The target is a YbjN domain-containing protein from the cyanobacterium Scytonema, possibly one domain of a longer chain. Its site is a face of beta strands and surrounding loops, mixing hydrophobic residues such as Phe35, Phe66 and Leu68 with charged ones such as Glu28, Glu72 and Asp103.

Target sequence: MTNPEISQLLPILQQNGFVTQLLPASNEFPNEQLFVALGTEHKYQTWKLEMLLLPGVDDPPLLQLFLLLPLEVRETAILNLVSVIVYLNDRLPLPGFGFNWQDGIIYYRLIVPCPNQELDGEAILGTIRMICYLVDEFVEILEDVAQGNKNQEQGMQAIEQKIAG

The binder is a 73-residue miniprotein that meets this site with two helices.

Starting sequence: MKTLTFPDYDEGIFFFNIVIPALGVDNSLVELRLESPDGGKATIIIPDEEFERFKKMAEKYKNARKKYSSYSL

A model of the two together, with the target as the first chain:
Amino acid sequence: MTNPEISQLLPILQQNGFVTQLLPASNEFPNEQLFVALGTEHKYQTWKLEMLLLPGVDDPPLLQLFLLLPLEVRETAILNLVSVIVYLNDRLPLPGFGFNWQDGIIYYRLIVPCPNQELDGEAILGTIRMICYLVDEFVEILEDVAQGNKNQEQGMQAIEQKIAG
Amino acid sequence: MKTLTFPDYDEGIFFFNIVIPALGVDNSLVELRLESPDGGKATIIIPDEEFERFKKMAEKYKNARKKYSSYSL
């Protein structure tokens, strides 16, 4: 027994009320993935958190938590957006948000080592809740910058106001 | 009405249930058709005015999933 399986997280997630979907390996996506639906205040919608154990990494295994924010990004806003993302991450207890330059996509991505070849269900559950909180707190600011409704300074200002309370 | 087809059945179901609502479109304006368990494909029927937006986001989502689901050191 060398590596854990992502499916081991299903009982604790389901017992804690998360809607989950285990996606088996396929020709297009060769690694099993676990999707978790996260409720958000943003437009009264649900986000999809994707979790997988990174292939080829086993000492220790690395769990990736990835949330794609399906927000439209204007090309002219990209530099403001990237600056605001860097500013935001510097202020987060659990960074972080990111930007995929190839496809123009905002995401949140975190890599968690799994010591002793174990998935720590309680720690992972707390991490999922923190991700949901951080996205819920900041996604509207990121959207406003991505759409050109806020420039870099306005985005930074909005972040400071959120943190202050 | 136009169609987006997902040869990966589970991918289409997730796009319909998760991504489309996140883009702010009323689910009553879109329809999911599943082609058969044997065929393993999903088709989403979309109003003409939303099609290019949804097609673009589906491509971005798929590309991002591939990149971050295949990462290795």
């Amino acid at each position: 027994m060398t590596n854990p399986e992502i499916s081991q997280l299903l009982p604790i997630l389901q017992q804690n009320g998360f809607v989950t979907q285990l996606l088996p390996a396929s020709n297009e996506f060769p690694n099993e993935q676990l999707f978790v639906a996260l409720g958000t205040e943003h437009k009264y919608q649900t986000w999809k958190l994707e979790m997988l154990l990174l292939p080829g990494v086993d000492d220790p295994p690395l769990l990736q938590l990835f949330l794609l924010l399906p927000l439209e990004v204007r090309e002219t806003a990209i530099l403001n957006l990237v600056s605001v993302i860097v500013y935001l991450n510097d202020r987060l207890p659990l960074p972080g948000f990111g930007f995929n330059w190839q496809d123009g996509i905002i995401y949140y991505r975190l890599i968690v080592p799994c010591p002793n070849q174990e998935l720590d269900g309680e720690a992972i559950l707390g991490t999922i809740r923190m991700i949901c909180y951080l996205v819920d707190e900041f996604v509207e600011i990121l959207e406003d910058v991505a759409q050109g409704n806020k420039n870099q300074e306005q985005g930074m200002q909005a972040i400071e106001q959120k943190i202050a309370g | 009405m136009k169609t987006l087809t997902f040869p990966d059945y589970d991918e289409g179901i997730f796009f319909f249930n998760i991504v489309i609502p996140a883009l702010g479109v009323d689910n009553s304006l879109v329809e999911l058709r599943l082609e058969s368990p044997d065929g393993g494909k999903a088709t989403i029927i979309i109003p003409d005015e939303e099609f290019e937006r949804f097609k673009k986001m589906a491509e971005k989502y798929k590309n991002a999933r591939k990149k971050y689901s295949s990462y290795s050191l």

All structures and binding changes here are computed, and none has been checked by experiment. Each mutant carries substitutions in the binder and is compared with the parent, the best design so far.

## Mutant 1: Arg53

Arg53, in helix 2, forms a salt bridge with the target's Glu72. Does Arg53→Ile damage the interface?

Result: Yes, binding is predicted to suffer. The mutant has no reliable pose, perhaps because isoleucine cannot pair with the acidic side chain.

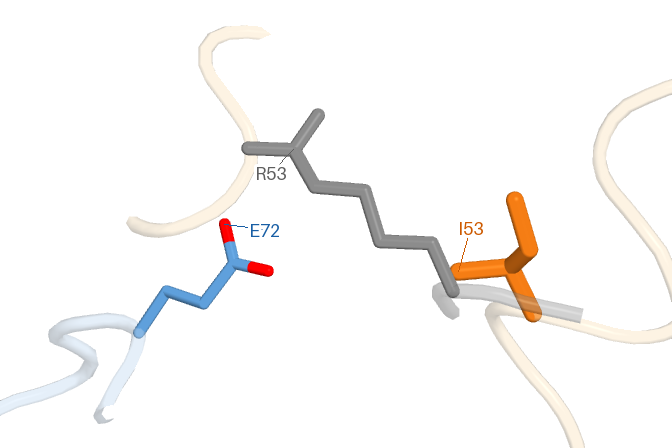
Arg53→Ile beside Glu72, with the old side chain in gray, the new one in orange and target residues in blue. Each close-up shows one of several predicted models, with close polar atoms joined by dashes; the description keeps to bonds found in a majority of the models.

## Mutant 2: Ile18 and Arg53

Ile18, in helix 1, rests against the target's Thr46, Trp47 and Lys48, while Arg53 pairs with its Glu72. Does Ile18→Gly + Arg53→Trp cost any binding?

Result: Yes, predicted binding falls. No clear binding mode emerges. Glycine removes packing and tryptophan removes a charge, so either could be responsible.

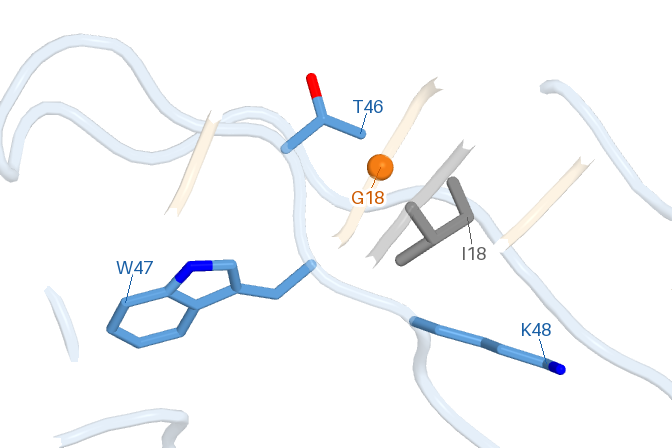
Ile18→Gly with the target's Thr46, Trp47 and Lys48.

## Mutant 3: Phe14 and Ala22

In helix 1, Phe14 lies against the target's Gln21, Phe35 and Lys48. Ala22 touches the target's Pro70 and makes a backbone hydrogen bond with its Gln45. Is Phe14→Glu + Ala22→Tyr neutral?

Result: No, it is predicted to be detrimental. The pose becomes uncertain. A charge on a hydrophobic patch could explain this, as could a large ring replacing a methyl group.

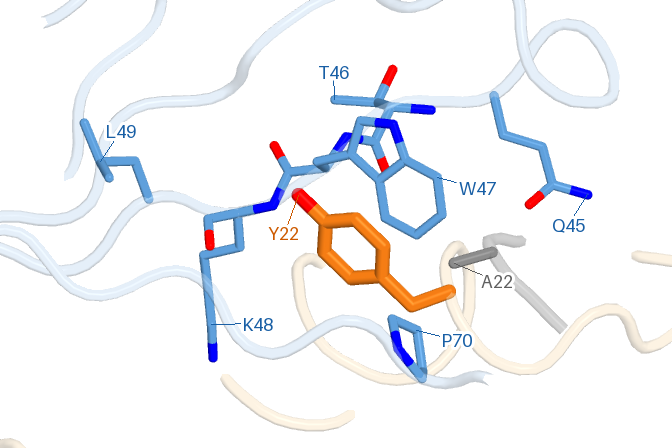
Ala22→Tyr, laid onto the parent's pose, near the target's Gln45 through Leu49 and Pro70.

## Mutant 4: Met57

Met57, in helix 2, only grazes the target's Pro70 and Leu71. Does Met57→Trp raise binding?

Result: It does in the model, and this mutant becomes the parent. Trp57 packs against the target's Leu68, Pro70 and Leu71 and hydrogen-bonds to its Glu72, which the binder's Arg53 no longer packs against. The indole probably suits this spot by offering both a broad hydrophobic face and a hydrogen-bond donor.

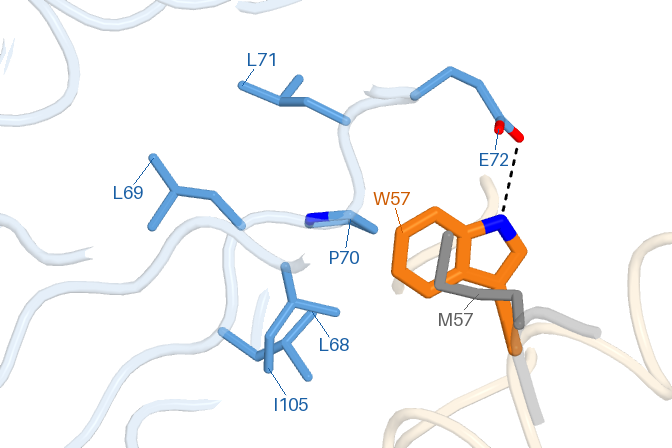
Met57→Trp with the target's Leu68 through Glu72 and Ile105.

## Mutant 5: Arg65

Arg65, in helix 2, leans on the target's Phe29 and Gln33 and hydrogen-bonds to the latter. Does Arg65→Lys give stronger binding than the parent?

Result: No, modelled binding weakens. The binder cannot be placed with confidence. Lysine keeps the charge, so arginine's reach and flat, hydrogen-bonding tip may be what count.

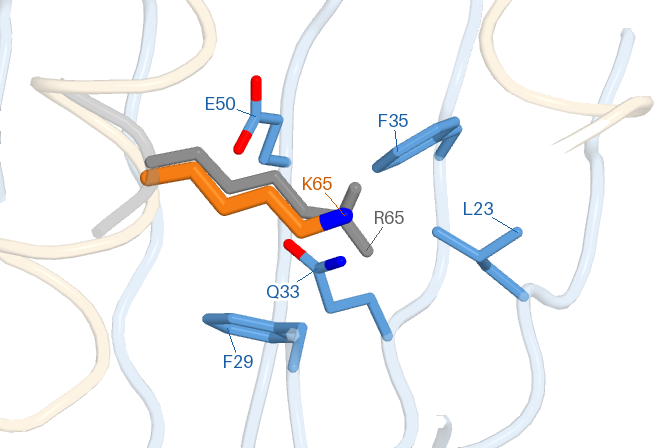
Arg65→Lys among the target's Phe29, Gln33 and Phe35.

## Mutant 6: Ile18

In the current parent, Ile18 contacts the target's Phe35 and Lys48. Would Ile18→Leu count as affinity maturation?

Result: No, predicted affinity stays about flat, and the parent is kept. Leu18 contacts the target's Ala37 and Thr46 instead, and the binder's Tyr68 loses touch with the target's Tyr107. A similar hydrophobic side chain seems to trade one patch for another.

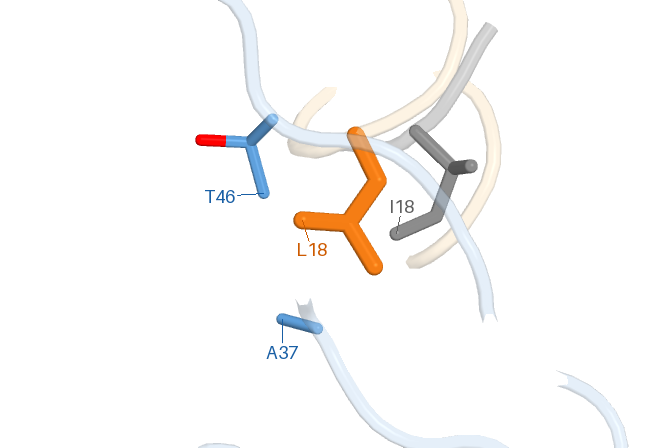
Ile18→Leu, with the parent laid onto the new pose, beside the target's Ala37 and Thr46.

## Mutant 7: Lys60

Lys60, in helix 2, hydrogen-bonds to the backbone of the target's Asp103 and lies along its Ile105. Does Lys60→Met harm the interface?

Result: Yes, binding is expected to suffer. The model finds no dependable pose. Methionine keeps a long nonpolar chain but lacks the amine, suggesting that the hydrogen bond or charge matters.

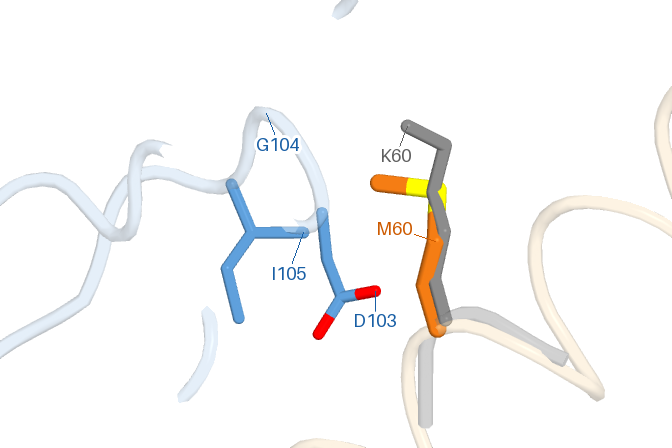
Lys60→Met with the target's Asp103, Gly104 and Ile105.

## Mutant 8: Phe14

Phe14 now sits against the target's Leu23 and Phe35. Is there a binding cost to Phe14→Gln?

Result: Yes, the prediction is weaker binding. Gln14 keeps only the Phe35 contact. Elsewhere, the binder's Ala22 gains contact with the target's Pro70, and its Ala64 parts from the target's Phe66. A polar amide probably covers this hydrophobic patch less well than a ring.

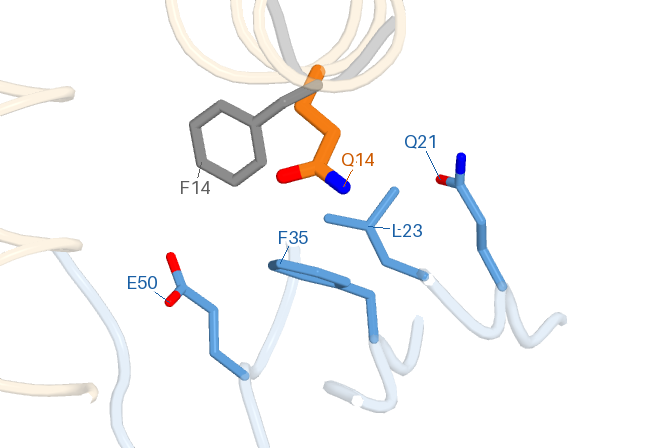
Phe14→Gln with the target's Gln21, Leu23, Phe35 and Glu50.

## Mutant 9: Tyr61 and Tyr68

In helix 2, Tyr61 rests on the target's Leu68. Tyr68 packs against the target's Phe66, Tyr107 and Arg109, hydrogen-bonds to its Asn100 and makes a backbone hydrogen bond with its Gln64. Does Tyr61→Met + Tyr68→Met leave binding unchanged?

Result: No, it is predicted to be highly detrimental. No convincing pose remains. Losing two rings and their hydroxyls is the likely cause, though the share of each position is unknown.

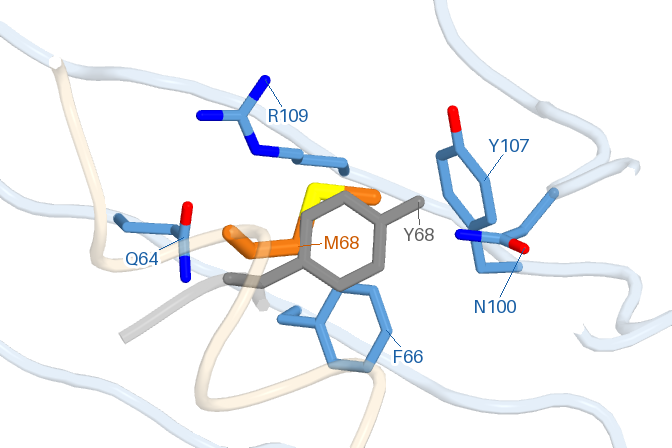
Tyr68→Met with the target's Gln64, Phe66, Asn100, Tyr107 and Arg109.

## Mutant 10: Lys62

Lys62, in helix 2, just brushes the target's Glu28 and Phe29. Will Lys62→Met raise binding?

Result: No, computed binding is about level, and the parent stays. Met62 only skims Phe29. The binder's Ile18, Ala22 and Lys60 pick up packing contacts while its Lys66 loses one, with no clear net effect.

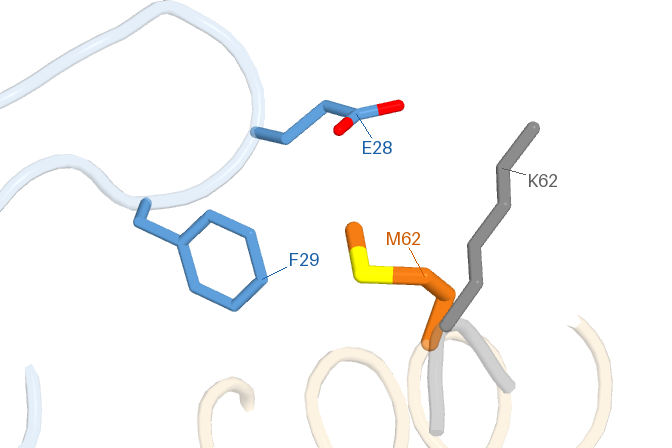
Lys62→Met near the target's Glu28 and Phe29.

## Mutant 11: Tyr68

Tyr68 spans the target's Phe66, Tyr107 and Arg109, with hydrogen bonds to its Asn100 and Gln64. Does Tyr68→Pro outperform the parent?

Result: No, predicted binding weakens. The binder's placement is unresolved. Proline removes the aromatic ring and hydroxyl, and may also distort the end of the helix.

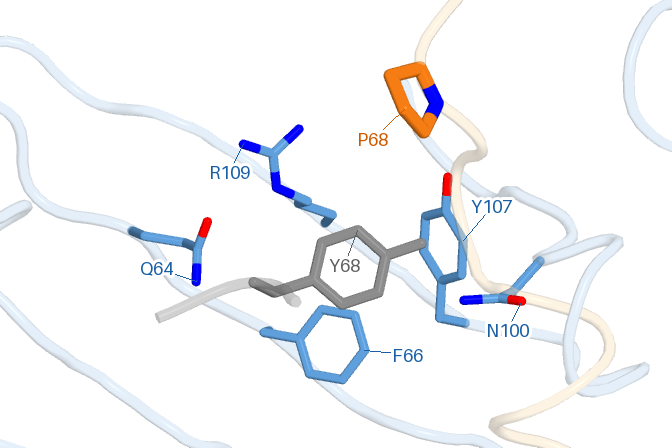
Tyr68→Pro, laid onto the parent's pose, near the target's Phe66, Asn100, Tyr107 and Arg109.

## Mutant 12: Lys62

The parent's Lys62 has only glancing contact with the target's Glu28 and Phe29. Is Lys62→Gln an affinity-maturing change?

Result: No, it sharply erodes predicted affinity. No trustworthy pose is found. The contacts do not explain this, since methionine also removes the charge and is tolerated.

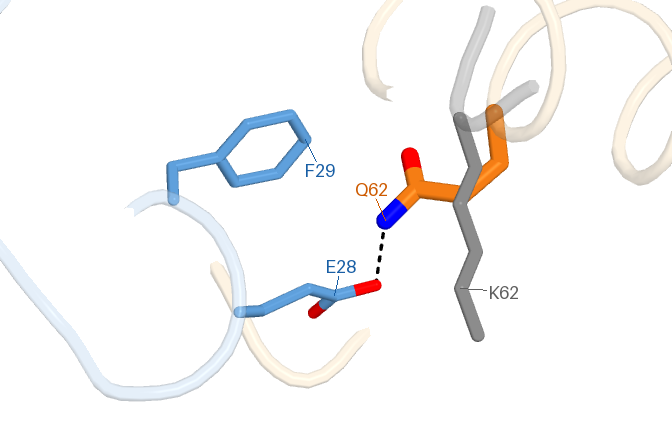
Lys62→Gln near the target's Glu28 and Phe29.

## Mutant 13: Asn63

Asn63, in helix 2, sits against the target's Asp103 and hydrogen-bonds to it. Does Asn63→Phe damage the interface?

Result: Yes, binding is predicted to suffer badly. The model cannot settle on a pose. Phenylalanine cannot replace the hydrogen bond and probably crowds an acidic loop.

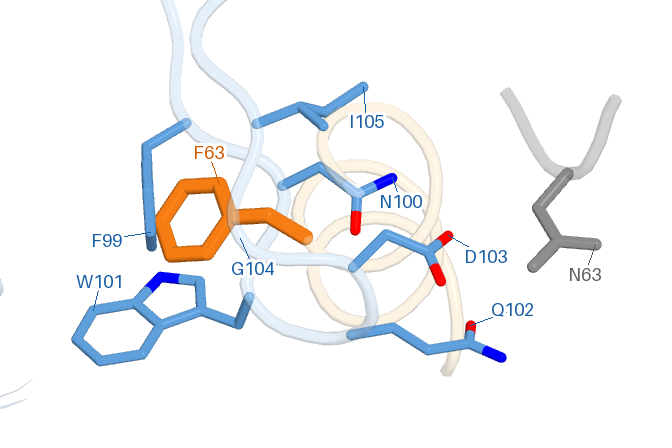
Asn63→Phe, laid onto the parent's pose, beside the target's Phe99 through Ile105.

## Mutant 14: Phe54 and Tyr71

Phe54, in helix 2, has no consistent target contact. Tyr71, in the loop after that helix, grazes the target's Pro55 and Arg109. Does Phe54→Leu + Tyr71→Gly cost anything?

Result: No, predicted binding improves, and both substitutions pass into the new parent. Leu54 also lacks steady contact, and Gly71 only skirts the target's Leu54, Pro55 and Val57. The binder's Asp10 gains packing against the target's Leu23. The benefit may be indirect, and neither substitution can be credited alone.

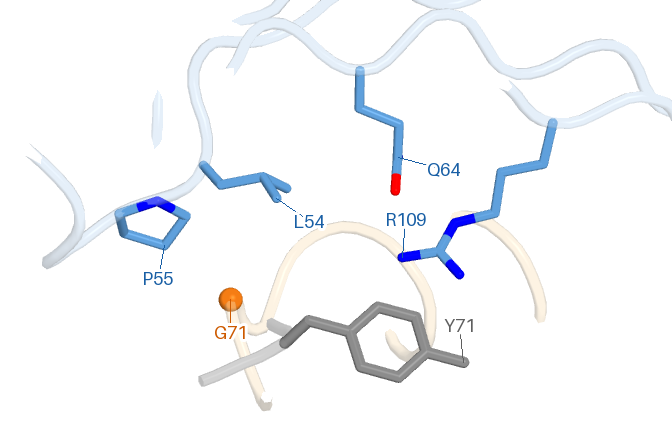
Tyr71→Gly near the target's Leu54, Pro55, Gln64 and Arg109.

## Mutant 15: Ala64

Ala64, in helix 2, presses against the target's Phe66. Is Ala64→Val a neutral change?

Result: No, modelled binding is far worse. Val64 keeps Phe66 and also reaches the target's Ile105. Helix 1 gains some contacts, but its Asp10 loses the target's Gln21 and Leu23. The branched side chain may be too bulky here, shifting the whole binder.

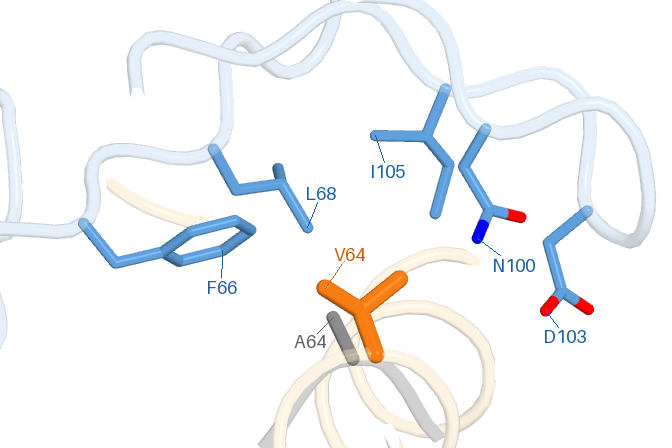
Ala64→Val among the target's Phe66, Leu68 and Ile105.

## Mutant 16: Asp10

Asp10, in helix 1, hydrogen-bonds to the target's Gln21 and packs against both it and Leu23. Does Asp10→Asn raise binding?

Result: It does, by prediction, and the substitution is kept. Asn10 rests on the target's Leu23 and Pro24. The binder's Asp8 gains a hydrogen bond to the backbone of the target's Asn27, and its Glu11 meets the target's Phe29. Binder Phe14 trades the target's Gln21, Ala37 and Lys48 for Leu23. A neutral amide may sit more comfortably than a charge on this nonpolar edge.

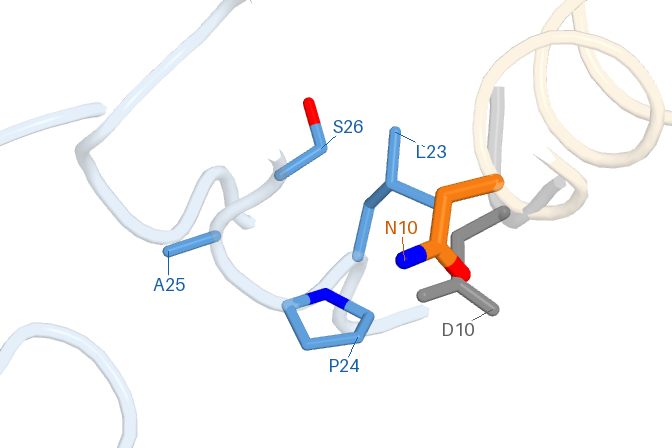
Asp10→Asn, with the parent laid onto the new pose, beside the target's Leu23 through Ser26.

## What the target wants

The best design carries Asp10→Asn + Phe54→Leu + Met57→Trp + Tyr71→Gly. It has a confidently modelled interface and is predicted to bind far better than the starting design.

Final sequence: MKTLTFPDYNEGIFFFNIVIPALGVDNSLVELRLESPDGGKATIIIPDEEFERLKKWAEKYKNARKKYSSGSL

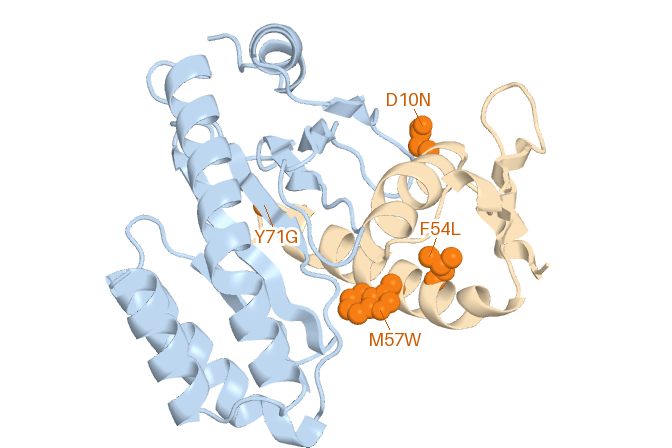
The final complex, with the target in pale blue, the binder in pale orange and side chains that differ from the start as orange spheres.

The predictions favor aromatic side chains at three binder positions: Trp57 over the target's Leu68, Pro70 and Leu71, Phe14 on its Leu23 and Phe35, and Tyr68 across its Phe66, Tyr107 and Arg109. Position 18 accepts isoleucine or leucine, position 64 does better with a small alanine, and position 10 prefers asparagine to aspartate.

Around that packing, they favor hydrogen-bond donors: Lys60 and Asn63 for the target's Asp103, and Arg65 for its Gln33. The target's Glu72 appears to want a polar partner, first Arg53 and, in the final design, Lys56 and Trp57.

They argue against polar residues at binder position 14, extra bulk at 64, proline at 68 and hydrophobic replacements at 53, 60 or 63. Even the mild-looking Arg65→Lys and Lys62→Gln are predicted to weaken binding.